The target is Cyclophilin TM1367-like domain-containing protein.

Target sequence: MVKKIKIITKATGAVEAEITWEKNPKTAEAVWRALPIEAHAATWGDEIYFPIPVKVGEENPQETVELGDLGYWPPGNSFCIFFGPTPVSRGDEIRPASPVNVFGKVVGDPRVFKKVKDGDLVRIERAE

Starting nanobody (VHH) binder, numbered sequentially along the chain: QVQLVESGGGLVQAGGSLRLSCAASGRLFRYFNMGWFRQAPGKEREFVAAIRYDDGSTYYADSVKGRFTISRDNAKNTVYLQMNSLKPEDTAVYYCAASLGGRVGIRYLSYIVYWGQGTQVTVSS

Structure prediction before any mutation:
Amino acid sequence: MVKKIKIITKATGAVEAEITWEKNPKTAEAVWRALPIEAHAATWGDEIYFPIPVKVGEENPQETVELGDLGYWPPGNSFCIFFGPTPVSRGDEIRPASPVNVFGKVVGDPRVFKKVKDGDLVRIERAE
Amino acid sequence: QVQLVESGGGLVQAGGSLRLSCAASGRLFRYFNMGWFRQAPGKEREFVAAIRYDDGSTYYADSVKGRFTISRDNAKNTVYLQMNSLKPEDTAVYYCAASLGGRVGIRYLSYIVYWGQGTQVTVSS
């Protein structure tokens, strides 16, 4: 099952993404049910993240992720958007600070999120 | 997976000085913004000071500017708070805190992902 969302910032405009239930269905359901979400981004290398009103533990977590992945990071109860290497990445890998539950993917080029700065407002909405 | 342990709290007279230390476990310390918060009895936890991981920029609450100095030693995985010219109003439990990236300022509390256990600082008049 796949459902569409929009990730909206001033710097990027509305960016289409998808929530997928395949890898981490409990995480995906919790995030979907929490929408809409509004928060202020934190940057960490080529990642932005922000806390959300979702409290799930590790489900099927990954130590590395793919370009454009959306992940849930349990230590910070955070929605993460990955668009390149992080400070702990080696080579071309994209490595979270600790394992994340991947629950979605940015549609199109996720590197537009390089424009987002610390403190920028991020809004996540269901797409209809 | 990260543990933060504070030390150096205690009883001190007004006008005195105290140095707090916070030792962090794990190899990711150099990638964390580190900070200090405090909580007095019956009050909400409040920001005291922070230091960024990337450029070492420091930030202070207005109530402590000019009196407190935050610093870090990445080789020792330790962050310090030097507190000078202490006042009875500085009496609180002081907490070491860590975040990954993020703005240091108004919303910094919401980005904290690891907390220490706290150390008591008591300033007598």

Every structure and outcome here reflects how a prediction model sees the interface, and none comes from a laboratory measurement.

Trial 1 makes the changes R103->K and R107->K in the binder's CDR3, and the modelled interaction stays about the same. Both swaps keep the positive charge. Binder R103 rests against target G119, while K103 reaches D118 as well; position 107 has no lasting contact either way. Elsewhere, binder Y111 loses its packing against target H40. The starting design remains the parent sequence.

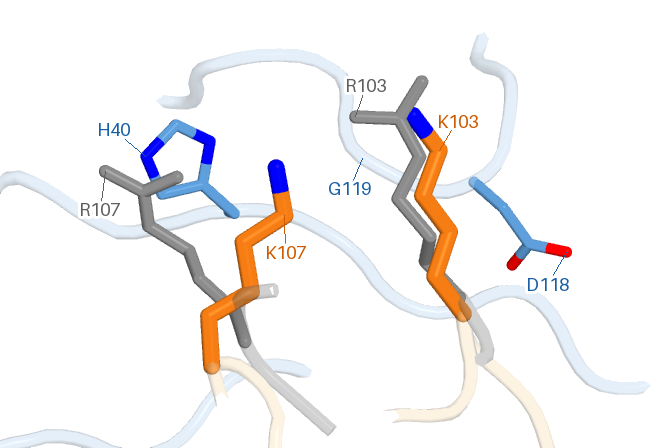
R103->K and R107->K, with old side chains in gray, new ones in orange, and target H40, D118 and G119 in blue. Dashes in these pictures mark polar contacts in a single prediction; a bond that most other predictions lack is treated as absent in the text.

Trial 2 pairs R103->K with V113->P, also in CDR3. The modelled interaction gets stronger. Where V113 touches target W73, the proline ring meets both W73 and P75, and proline often sits well against aromatic rings. Binder K103 and V104 gain backbone hydrogen bonds to target D118, while binder Y31 and Y53 lose contacts with target W44, and binder L28 leaves target V88. R103->K brings no gain in trial 1, which points toward the proline, though neither change is tested alone. Both enter the parent sequence.

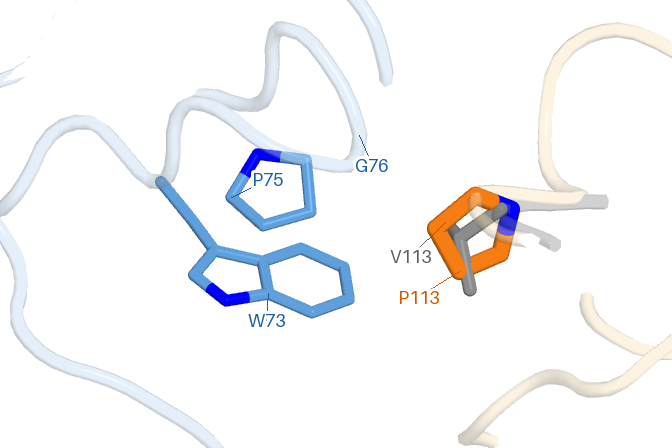
V113->P beside target W73, P75 and G76.

In trial 3, G105->A and P113->V in CDR3 weaken the modelled interaction. Like the glycine, A105 only grazes target A42 and Y49. V113 still meets target W73 and P75, but binder L100, Y111 and Y114 lose their contacts with target A97, F50 and P75, respectively. Proline's rigidity may help hold these neighbours in place, although the alanine could also contribute to the loss. Neither change is kept.

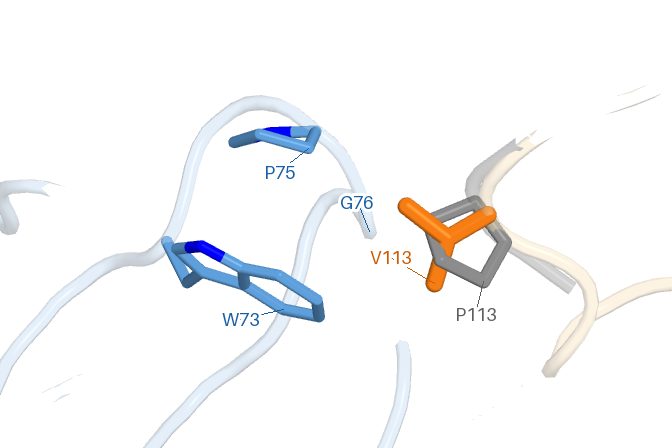
P113->V with target W73, P75 and G76.

Trial 4 introduces G105->I and S110->L in CDR3, and the modelled interaction comes out weaker. In the parent sequence, G105 brushes target A42 and Y49, and S110 lightly touches target P51 and G76. Neither replacement finds a stable contact, so the added hydrophobic bulk seems to buy no packing. The parent sequence stands.

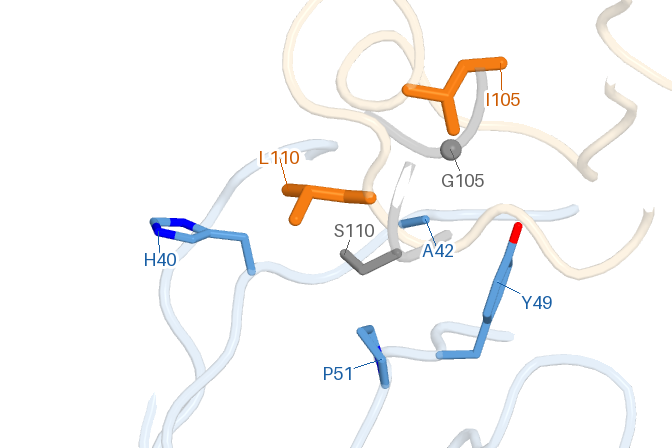
G105->I and S110->L with target H40, A42, Y49 and P51.

Trial 5 tries G105->L alone, which leaves the modelled interaction essentially level. Leucine settles against target H40, A42 and G119, where glycine has only glancing contact with A42 and Y49. There is evidently room for a side chain, so size at 105 is unlikely by itself to explain trials 3 and 4. The extra packing brings no clear benefit, and G105 stays.

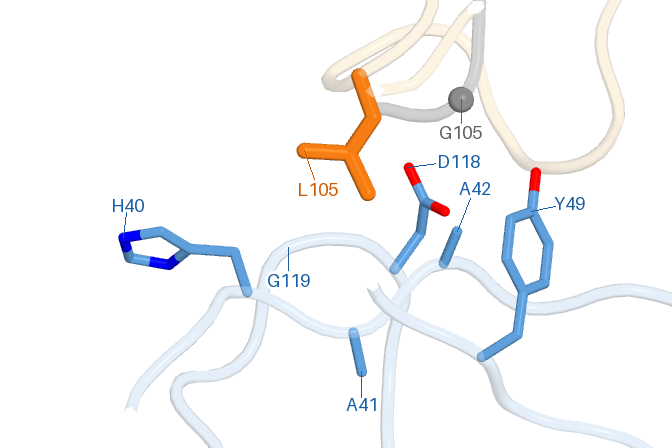
G105->L among target H40, A41, A42, Y49, D118 and G119.

With G101->L in CDR3, trial 6 makes the modelled interaction much weaker. G101 forms a backbone hydrogen bond to target Y49, whereas the leucine variant cannot be placed reliably on the target. The loop probably needs glycine's small size or backbone freedom to lie this close to the surface. The change is dropped.

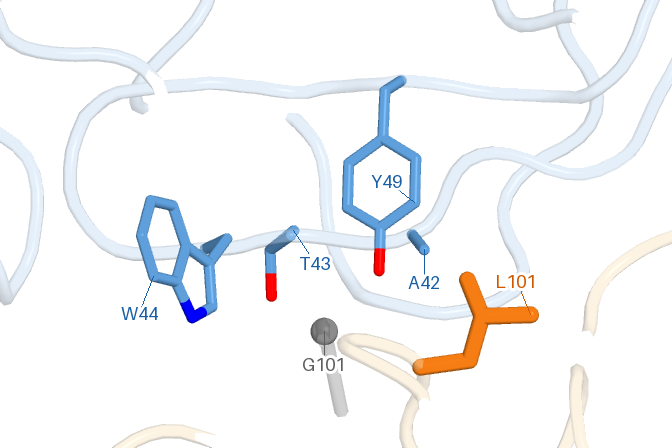
G101->L with target A42, T43, W44 and Y49.

Trial 7 changes the adjacent residue, L100->V, and the strength of the modelled interaction hardly moves. Valine retains the contacts with target W44, Y49 and W73 and the backbone hydrogen bond to Y49, but no longer reaches A97. This aromatic patch appears to accept either aliphatic side chain. The parent sequence keeps L100.

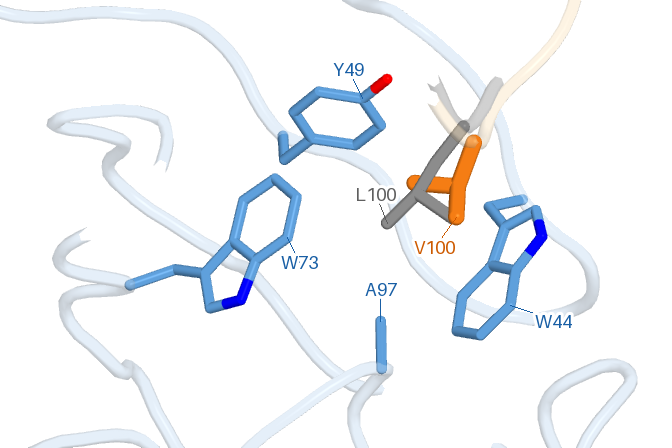
L100->V with target W44, Y49, W73 and A97.

Trial 8 makes Y114->L at the end of CDR3. The modelled interaction is about as strong as before. Leucine touches target W73 and P75 as tyrosine does, suggesting that an aromatic ring is optional here. The binder shifts, however: its L28, Y111 and P113 gain contacts with target A97, H40 and Y49, respectively. Meanwhile binder L100 leaves target A97, and binder G102 and V104 lose backbone hydrogen bonds to target D118. These gains and losses may cancel, and Y114 is retained.

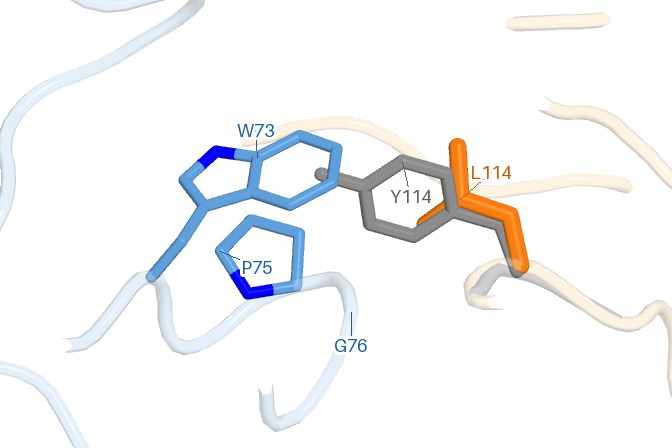
Y114->L near target W73, P75 and G76, with the old binder laid onto the new pose.

Trial 9 combines L100->F and P113->N, and the modelled interaction weakens sharply. In the parent sequence, L100 lies among target W44, Y49, W73 and A97, and P113 against W73 and P75; the variant has no dependable placement. Phenylalanine may crowd the patch, and polar asparagine may be a poor substitute for the proline ring, but their effects cannot be separated. Both are discarded.

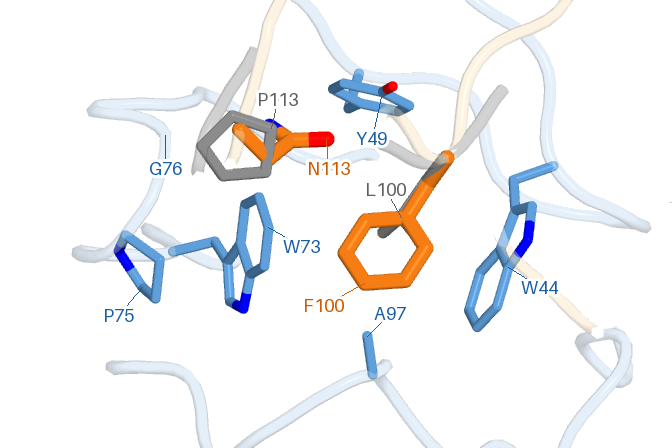
L100->F and P113->N with target W44, Y49, W73, P75, G76 and A97.

In trial 10, Y31->I in CDR1 strengthens the modelled interaction. Tyrosine lies against target P87 and V88, while isoleucine touches only V88, and binder G102 loses its backbone hydrogen bond to target D118. A compact aliphatic side chain is a plausible partner for valine, but the contacts alone do not explain the gain. I31 joins the parent sequence.

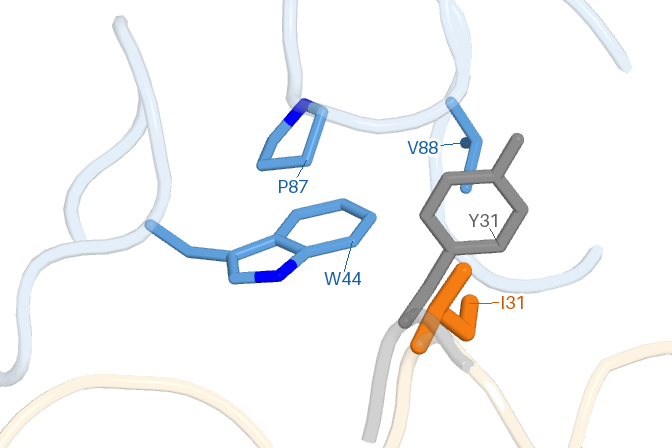
Y31->I beside target W44, P87 and V88.

Trial 11 puts L100->W and G101->Y into CDR3, giving a far weaker modelled interaction. Beforehand, L100 occupies the target's aromatic patch and G101 skims target T43, W44 and Y49. Afterward, the binder's position is too uncertain to assign contacts. The large rings probably do not fit, and given trial 6, losing G101 could be enough. The parent sequence is unchanged.

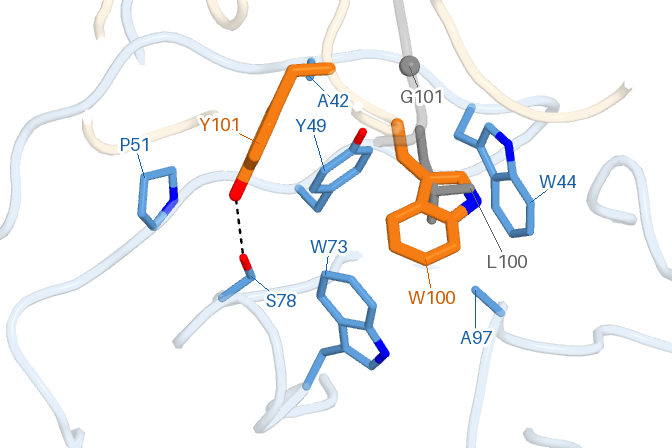
L100->W and G101->Y with target residues including W44, Y49, W73 and A97.

Trial 12 tests G102->A with S110->V in CDR3. The modelled interaction becomes much weaker. G102 makes faint contact with target T43 and D118, and S110 rests on target P51, but the variant finds no convincing arrangement on the target. Even a methyl group at 102 might disturb the loop's shape, or branched valine might fit badly beside P51. Either could be responsible, and neither is carried forward.

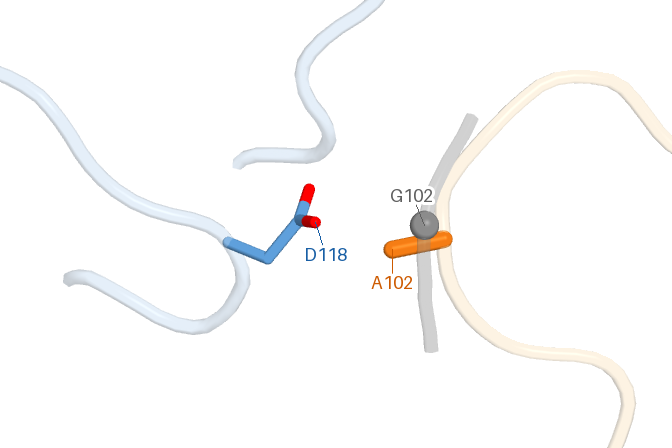
G102->A shown with target D118.

Trial 13 brings together Y53->Q in CDR2 and S99->G in CDR3, and the modelled interaction gets much stronger. Y53 only grazes target P87, Q53 makes no persistent contact, and position 99 has none before or after. Elsewhere, binder R27 in CDR1 gains a hydrogen bond to the backbone of target A97. The effect therefore looks indirect: glycine might let the loop around binder L100 settle, or removing the tyrosine might ease the binder's approach. Neither can be credited alone, and both pass into the parent sequence.

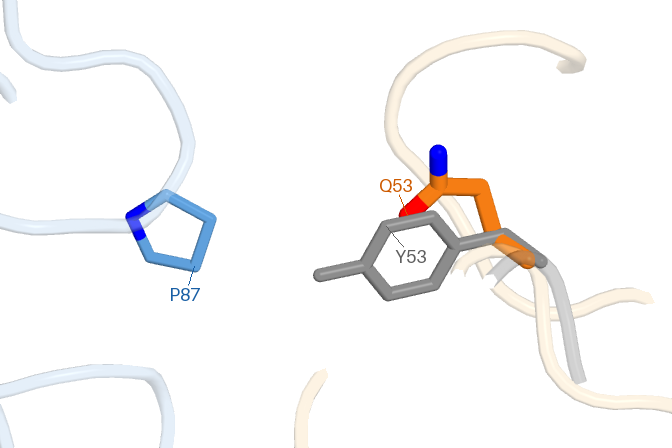
Y53->Q shown with target P87.

Trial 14 makes G101->I, and the modelled interaction loses a great deal of strength. Glycine lightly touches target T43, W44 and Y49, while isoleucine holds no steady contact. Binder G102 loses its backbone-to-backbone hydrogen bond with target T43, and binder F32 contacts target A97 in place of binder L100. As in trial 6, a side chain at 101 seems to stop the loop from seating closely. G101 stays.

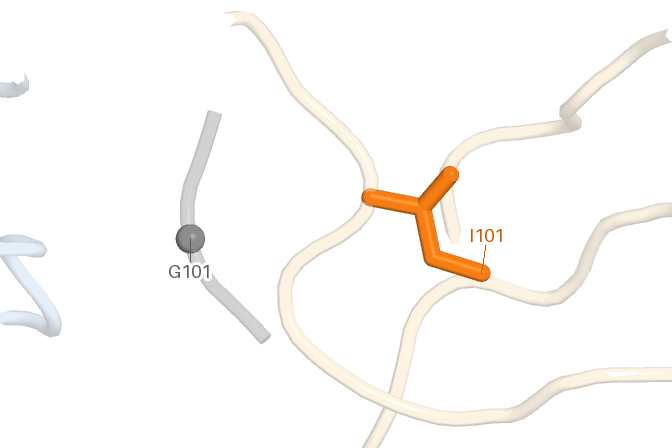
G101->I, with the old binder laid onto the new pose and no target residue near enough to draw.

In trial 15, L100->Q and G102->W leave the modelled interaction far weaker. The parent sequence has L100 on the target's aromatic patch and G102 bonded to the backbone of target T43; the variant yields no trustworthy pose. Glutamine brings a polar amide to a largely hydrophobic site, and tryptophan adds bulk where the backbones meet, so either may account for the loss. Both changes are set aside.

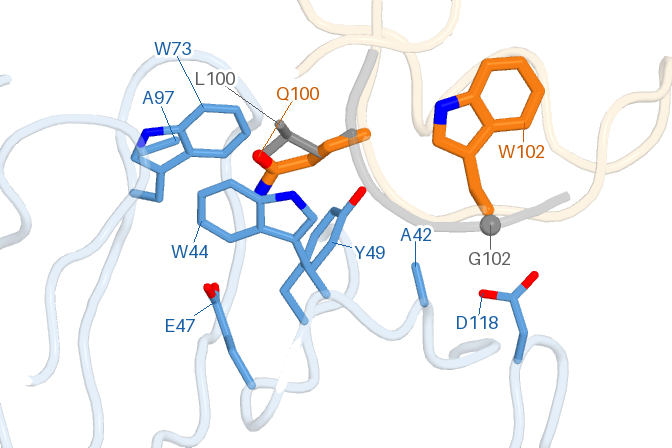
L100->Q and G102->W with target residues including W44, Y49, W73 and D118.

The best design overall comes from trial 13 and carries Y31->I, Y53->Q, S99->G, R103->K and V113->P. Its interface is predicted with confidence, and its modelled interaction is much stronger than that of the starting design.

Final sequence: QVQLVESGGGLVQAGGSLRLSCAASGRLFRIFNMGWFRQAPGKEREFVAAIRQDDGSTYYADSVKGRFTISRDNAKNTVYLQMNSLKPEDTAVYYCAAGLGGKVGIRYLSYIPYWGQGTQVTVSS

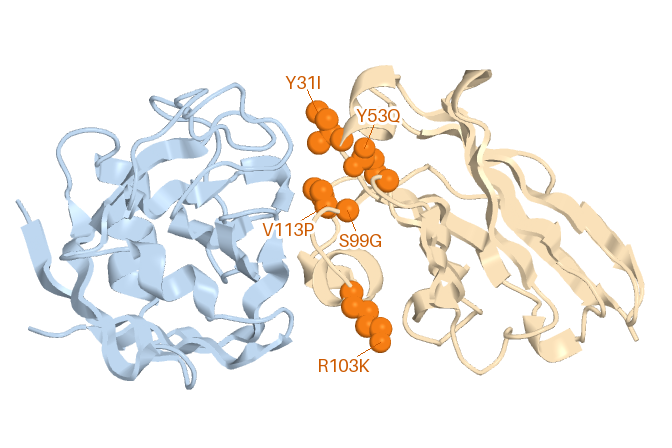
The whole final complex, with the target in pale blue, the binder in pale orange and side chains that differ from the start as orange spheres.

Against this target, the predictions favor an interface carried mainly by CDR3. They prefer a modest aliphatic side chain at binder position 100, leucine or valine, against target W44, Y49 and W73. Glycines at 101 and 102 appear to let the loop lie close, with backbone hydrogen bonds running from binder L100 to target Y49, from G102 to target T43, and from K103 and V104 to target D118. Binder Y111, never varied, covers target A42, F50 and P51 and bonds to the backbone of H40. Proline is the likely preference at binder position 113, against target W73 and P75, while 114 accepts tyrosine or leucine.

In CDR1, the predictions favor isoleucine over tyrosine at 31, beside target W44 and V88, and binder R27 reaches the backbone of target A97. Binder Q53 and G99 are favored as a pair despite lacking steady contacts of their own. The clearest thing to avoid is a bulky residue at 101. Aromatic or polar residues at 100 and replacements of binder G102, S110 or P113 also fare poorly, though each is seen only alongside another change. Added contact is not enough in itself, since leucine at 105 touches more of the target without improving the predicted binding.